The target was a glutaredoxin-like protein from Desulfobulbales.

Target sequence: MSQVEKDISQQRQQPEIHLLTLSTCFFCSTLKRQLKEAGFQYSYTDLDLLPESERDKQIEELREFNPEESFPVIIIDNVAIVGYQEERIKKELGLS

Starting binder sequence: QRRRNRSARLKRWLRKQLQQMAEYLRRNGRDDGGYDEAIELALRLIDELEDDDEFEEFFREIKRVMEEHSDDPEALMEKIADIVERFREQQ

This is the structural model for those sequences.
């Protein structure tokens, strides 16, 4: 394996990234594109596309730290960032 | 009659997302008044769409244009304005 391939493989073992998003959210789409272009793997859940009972469960879990229901939410390991805070997100991911 | 309120949260979220996009365009571009009017009409339409099937159709159309134009917010607003006009004509 080349050193480049080893570096990419090690990057894929980095933080666990999960997004809570809405399908009608422009900044959610922007964030997904930026993560993909930077080579990060992530998962996401579009809350507005969930069945109602599962959506309610997700909102209840968010209530304490996101009472205004602002999106996107990016969860990097156990750190949650609410809203499209570009500089903070880059800093948490080691890109600034 | 029992009313299903399943759309209320989706309406609240959609309203917020449209407002955020309009704010972004105001900060990053010259606003000639067309985007503000389109957003105001969209917000009013969301409040007036009491039929769940009609709101769900509107929501689906907004979702479609968001997917198609995610990198071009000006084109996205033009498509949203078109959707809003179509649904207003149905009212």
């Amino acid at each position: 394996m080349s050193q480049v391939e080893k570096d990419i493989s090690q990057q894929r073992q980095q933080p666990e990234i999960h997004l809570l998003t809405l399908s009608t959210c422009f900044f959610c789409s922007t964030l997904k594109r930026q993560l993909k272009e930077a080579g990060f793997q992530y998962s996401y859940t579009d809350l507005d596309l969930l069945p109602e009972s599962e959506r309610d469960k997700q909102i209840e879990e968010l209530r304490e730290f996101n009472p205004e229901e602002s999106f996107p939410v990016i969860i990097i390991d156990n750190v949650a960032i609410v809203g499209y805070q570009e500089e903070r997100i880059k800093k948490e991911l080691g890109l600034s | 009659q029992r009313r299903r309120n399943r759309s209320a949260r989706l309406k609240r979220w959609l309203r917020k997302q449209l407002q955020q996009m309009a704010e972004y365009l105001r900060r990053n571009g010259r606003d000639d008044g067309g985007y503000d009017e389109a957003i105001e009409l969209a917000l009013r339409l969301i409040d007036e769409l009491e039929d769940d099937d009609e709101f769900e159709e509107f929501f689906r159309e907004i979702k479609r244009v968001m997917e198609e134009h995610s990198d071009d917010p000006e084109a996205l607003m033009e498509k949203i304005a078109d959707i809003v006009e179509r649904f207003r004509e149905q009212q």

All structures and outcomes described here were computed predictions, and none was measured in a laboratory.

## Variant 1

The binder was mutated from R to E at position 6 and from K to L at position 63. R6, in a loop, had grazed target E52 and R55, while K63, in helix 3, had rested against target S23 and L49. The pair was predicted to impair binding severely. E6 formed a salt bridge with target R55 but lay near the like charge of E52, and L63 kept only S23. Charge repulsion or the lost L49 contact could have been responsible.

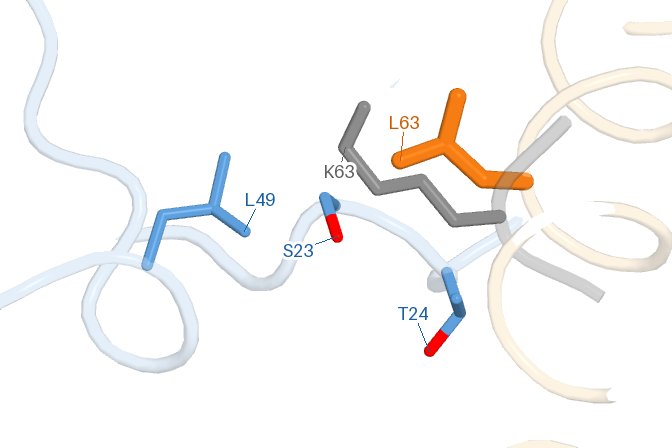
The K to L mutation at binder position 63 with target S23, T24 and L49, showing the old side chain in gray, the new one in orange and target residues in blue. Here and below, any dashes link polar atoms that lie close in one sampled model; the text goes by what most predictions agree on, which may be fewer bonds.

## Variant 2

This variant combined L to A at position 10, in helix 1, with L to V at position 76, in helix 4. L10 had packed against target D48, and L76 had only brushed target F26. The combination was computed to be unfavorable. V76 met F26, but A10 had no stable partner, and the binder shifted: its W13 left target L22 and L47 for T24. Either smaller side chain may have unsettled the fit.

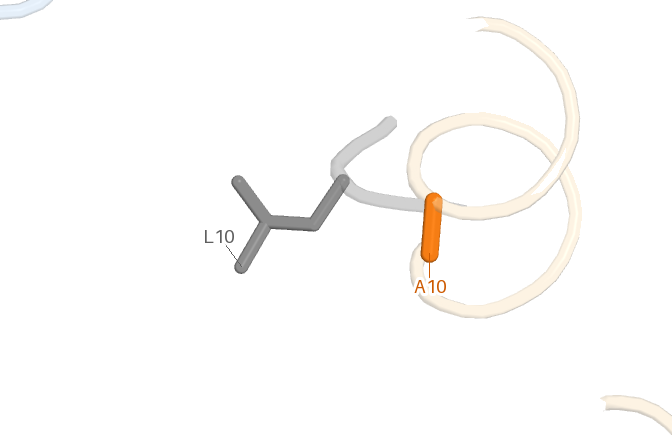
The L to A mutation at binder position 10, with the old binder superimposed on the new pose and no target residue near enough to draw.

## Variant 3

Q was changed to S at position 17, where the helix 1 glutamine had contacted target L22, T24 and C25. Predicted binding was essentially unchanged. The shorter serine reached only C25, suggesting that the other contacts were dispensable. The starting binder remained the working design.

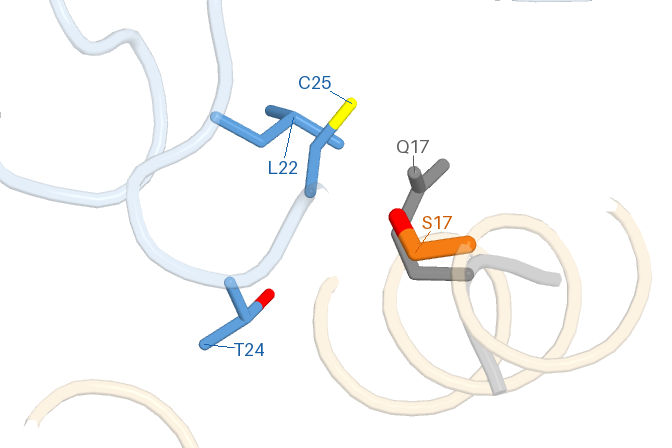
The Q to S mutation at binder position 17 with target L22, T24 and C25.

## Variant 4

The mutations were R to I at position 6 and L to K at position 76. The original residues had lightly touched the target, R6 at E52 and R55 and L76 at F26. This pair was computed to be strongly unfavorable. I6 packed against E52 and K76 against F26, so the contacts alone did not explain the result. A charge at position 76 may have disturbed the binder's own packing, but that mutation was not tested separately.

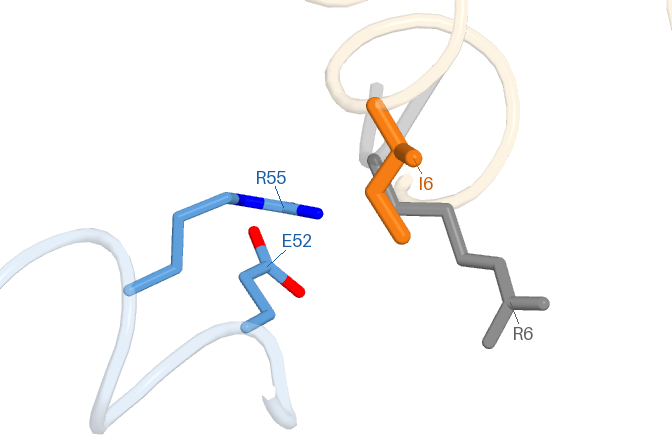
The R to I mutation at binder position 6 with target E52 and R55.

## Variant 5

L was replaced by K at position 10, which had lain against target D48. A large impairment of binding was predicted. Despite the acidic residue nearby, K10 found no lasting partner, and binder L14 and K63 lost their contacts with target T24 and L49, respectively. Together with variant 2, this suggested that the site needed leucine's nonpolar bulk more than a complementary charge.

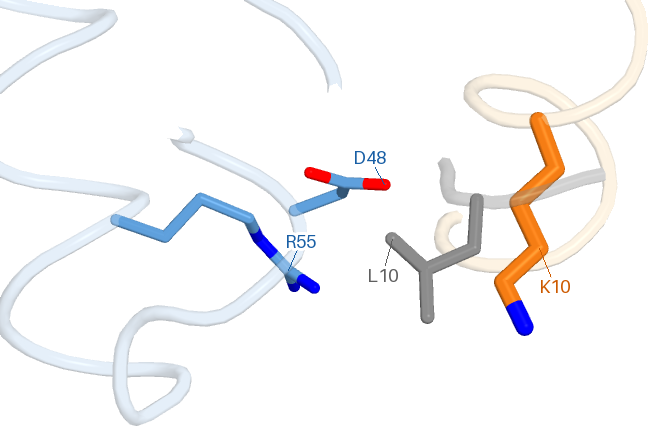
The L to K mutation at binder position 10 with target D48 and R55.

## Variant 6

Y was mutated to E at position 24 in helix 1, where the tyrosine had packed against target F26 and F27. The mutation was computed to be highly unfavorable. The binder could no longer be placed reliably on the target, probably because a charged carboxylate was a poor substitute for a ring beside these phenylalanines.

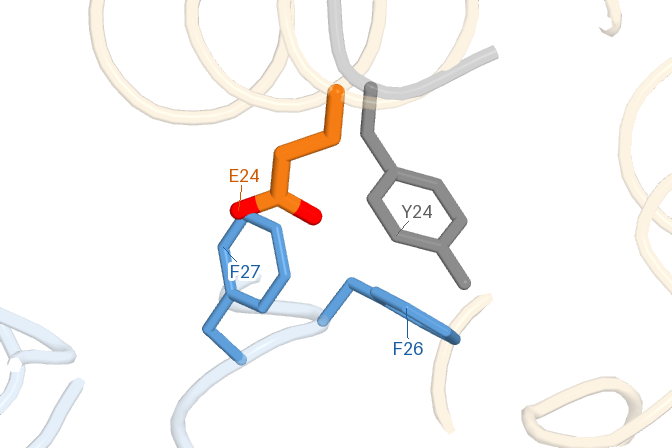
The Y to E mutation at binder position 24, superimposed on the earlier pose, with target F26 and F27.

## Variant 7

This variant carried K to N at position 16. The helix 1 lysine had donated a hydrogen bond to the backbone of target E68. The change was predicted to impair binding. N16 instead touched and hydrogen-bonded to target S70, and binder Q20 gained contacts with target F27 and F71, while binder L10 lost D48. The new contacts apparently did not compensate for the lysine's reach and charge beside an acidic loop.

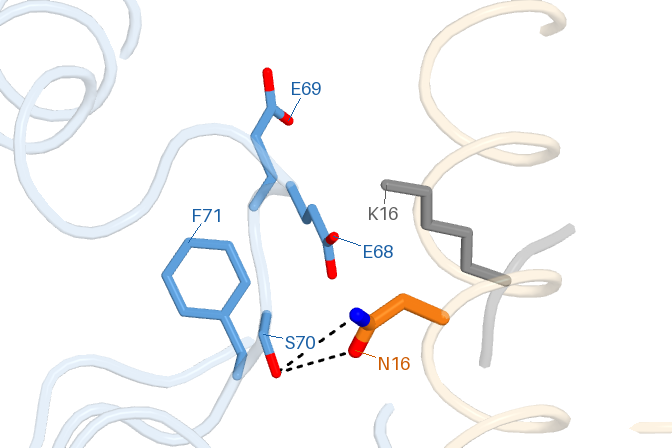
The K to N mutation at binder position 16 with target E68, E69, S70 and F71.

## Variant 8

L was shortened to V at position 14, a helix 1 site in contact with target T24. The mutation was computed to be neutral and was not kept. V14 still reached T24, so a smaller nonpolar group seemed sufficient. As in variant 3, the salt bridge from binder D71 to target R33 disappeared without evident cost.

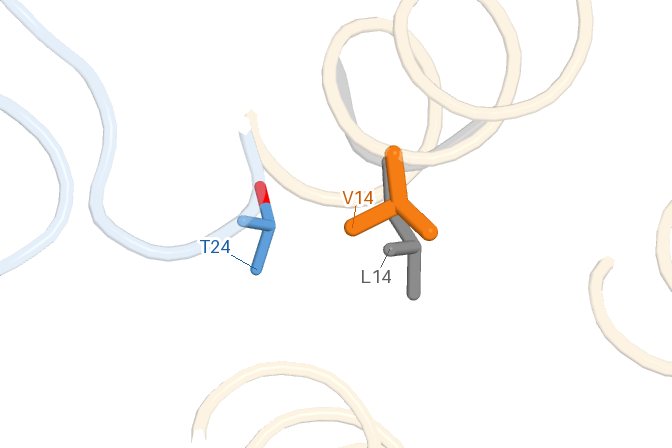
The L to V mutation at binder position 14 with target T24.

## Variant 9

Y was changed to I at position 24, again replacing the ring that met target F26 and F27. Binding was predicted to be greatly impaired, and no dependable pose emerged. Since the nonpolar isoleucine fared poorly, as glutamate had, the site probably required the length or flat aromatic face of tyrosine.

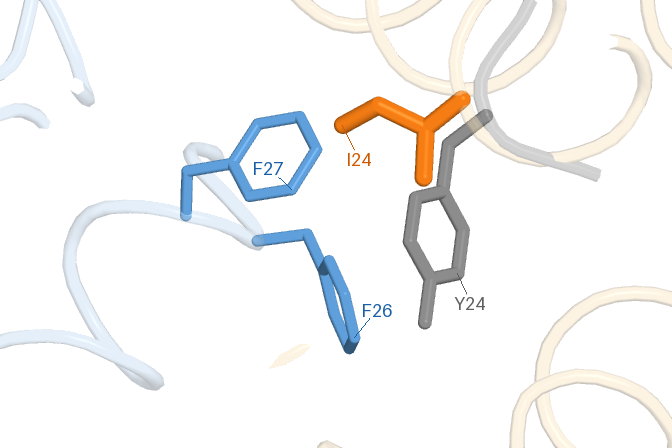
The Y to I mutation at binder position 24, superimposed on the earlier pose, with target F26 and F27.

## Variant 10

R to P at position 6 was paired with K to R at position 63. R6 had skimmed target E52 and R55, and K63 had contacted target S23 and L49. The pair was computed to be favorable, and this variant became the working design. P6 packed against E52, and R63 retained both of the lysine's partners. Target R33 exchanged its contacts with binder D71 for a hydrogen bond to the backbone of binder S70. Proline may have stiffened the loop, or arginine may have offered a broader packing surface, but their contributions could not be separated.

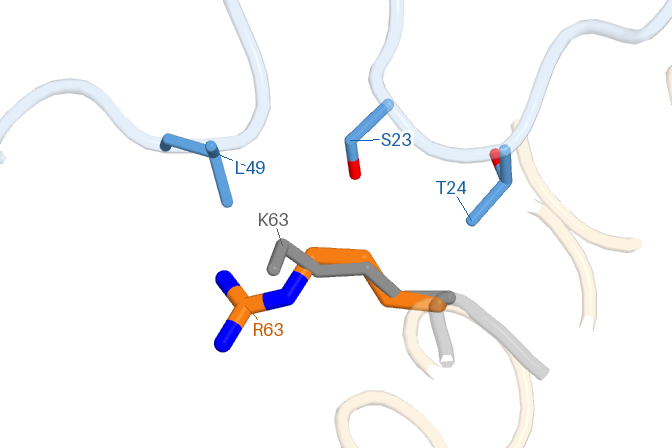
The K to R mutation at binder position 63 with target S23, T24 and L49.

## Variant 11

M was replaced by H at position 66 in helix 3, where the methionine had leaned against target T24. The mutation was predicted to improve binding and joined P6 and R63 in the working design. H66 preserved the packing and added a hydrogen bond to the T24 backbone, likely satisfying a polar group that methionine could only cover. Elsewhere, binder R4 gained a salt bridge with target D56, although binder R9 came near the like charge of target R63.

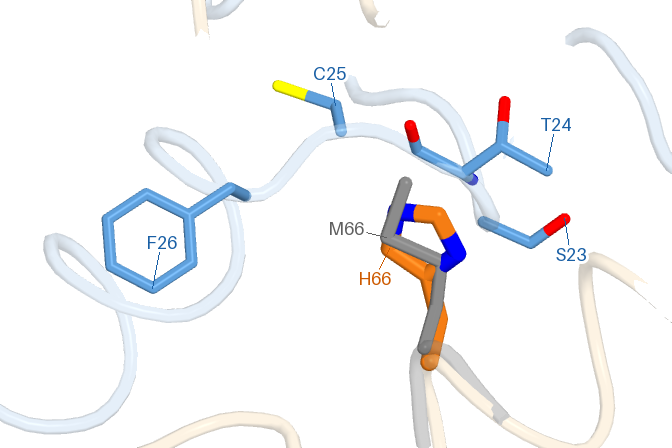
The M to H mutation at binder position 66 with target S23, T24, C25 and F26.

## Variant 12

The mutations were Y to F at position 24 and H to I at position 66. Y24 had contacted target F26 and F27, and H66 had both packed against target T24 and bonded to its backbone. Relative to the working design, the pair was computed to be unfavorable. F24 held the binder in a pose but touched only F27, while I66 packed on T24 without the hydrogen bond. Either loss could have accounted for the decline.

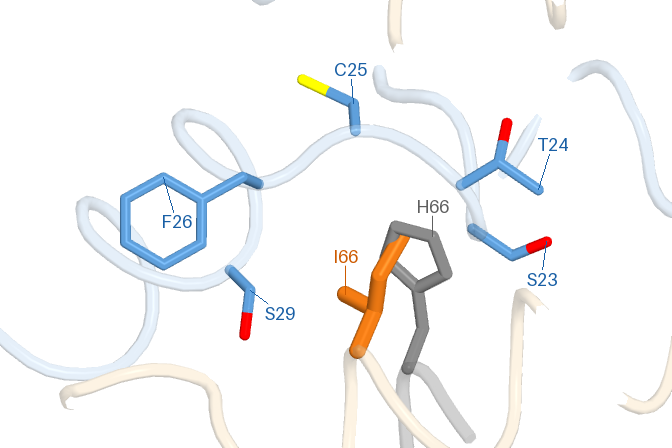
The H to I mutation at binder position 66 with target S23, T24, C25, F26 and S29.

## Variant 13

This variant combined R to V at position 9 with F to H at position 59. R9, in helix 1, had packed against target R55 and I59 and formed salt bridges with D56 and E69, close to target R63. F59, in helix 3, had contacted target T24 and D48. No appreciable change in binding was predicted, and neither mutation was retained. V9 kept only I59, whereas H59 kept both partners and hydrogen-bonded to D48. Relief of the repulsion from target R63, or a new salt bridge from binder R4 to target E52, may have offset the losses.

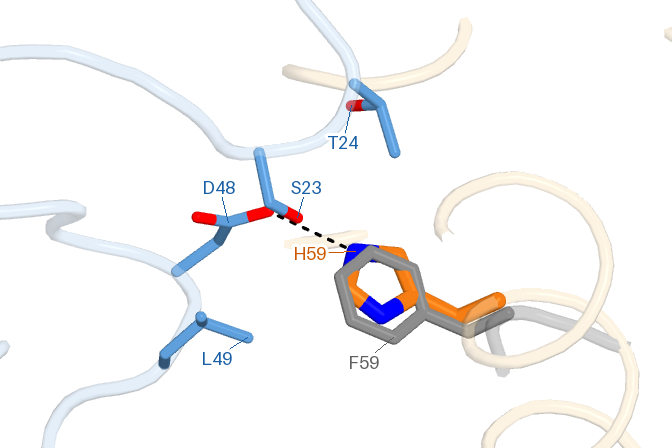
The F to H mutation at binder position 59 with target S23, T24, D48 and L49.

## Variant 14

M was changed to L at position 21, and R to A at position 60. M21, in helix 1, had touched target F26, while R60, in helix 3, had no consistent target contact. The pair was computed to be neutral, leaving the working design as it was. L21 still met F26 and A60 remained uninvolved, consistent with one nonpolar side chain standing in for another.

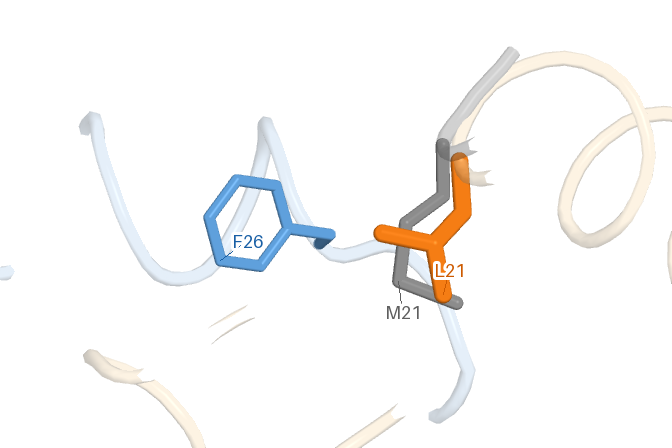
The M to L mutation at binder position 21 with target F26.

## Variant 15

Y to K at position 24 accompanied R to K at position 63. Y24 had rested on target F26 and F27, and binder R63 on target S23 and L49. The combination was predicted to impair binding drastically, with no credible placement of the binder. K63 had been compatible with the starting pose, so loss of the aromatic ring was the likelier cause, in line with variants 6 and 9.

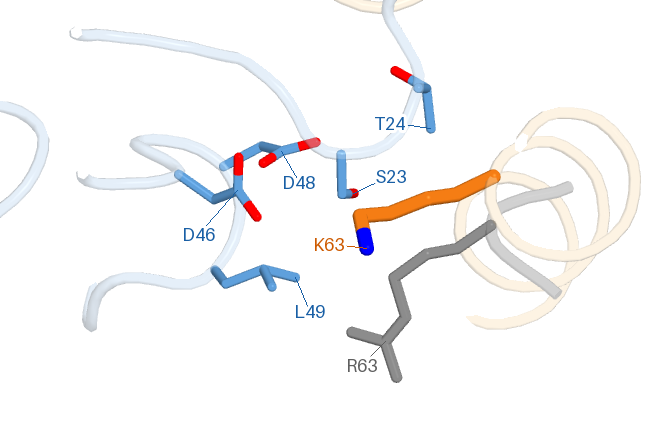
The R to K mutation at binder position 63, superimposed on the earlier pose, with target S23, T24, D46, D48 and L49.

## Variant 16

F to H at position 59 was combined with E to A at position 78. F59 had packed against target T24 and D48, and E78, in helix 4, had made no persistent target contact. Predicted binding stayed about level, and the mutations were not adopted. A78 likewise had no steady partner, while H59 again kept the packing and hydrogen-bonded to D48. The added bond may merely have repaid the cost of removing water from these polar groups.

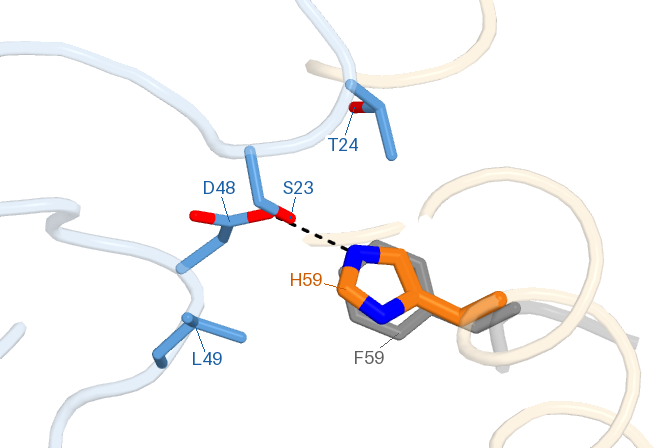
The F to H mutation at binder position 59 with target S23, T24, D48 and L49.

## Final design and target preferences

The best design was variant 11, carrying R to P at position 6, K to R at position 63 and M to H at position 66. Its interface was modelled with confidence, and it was predicted to bind far better than the starting binder.

Final binder sequence: QRRRNPSARLKRWLRKQLQQMAEYLRRNGRDDGGYDEAIELALRLIDELEDDDEFEEFFREIRRVHEEHSDDPEALMEKIADIVERFREQQ

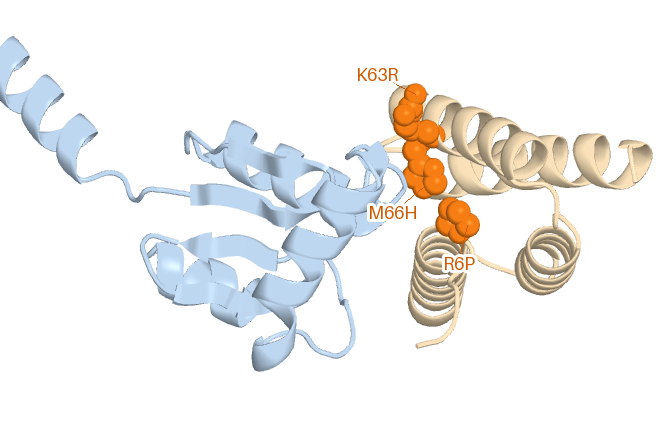
The whole final complex, with the target in pale blue, the binder in pale orange and side chains that differ from the start as orange spheres.

The predictions favored an aromatic residue at binder position 24, preferably tyrosine, against target F26 and F27. They also favored leucine at position 10 beside target D48, lysine at position 16 reaching the target E68 backbone, and histidine at position 66 to both cover and hydrogen-bond to target T24. Arginine at position 63, against target S23 and L49, was favored together with proline at position 6. Binder W13 contacted a broad patch of target L22, L47, D48, R55, I59, E69 and F71 and appeared central, although it was never mutated.

Binder positions 14 and 17 accepted smaller side chains, and positions 9, 21, 59, 60 and 78 tolerated the paired mutations tried. The predictions argued against charged or aliphatic replacements at position 24, lysine at position 10 and asparagine at position 16. They also disfavored the combinations containing E6 with L63, A10 with V76, I6 with K76, and F24 with I66.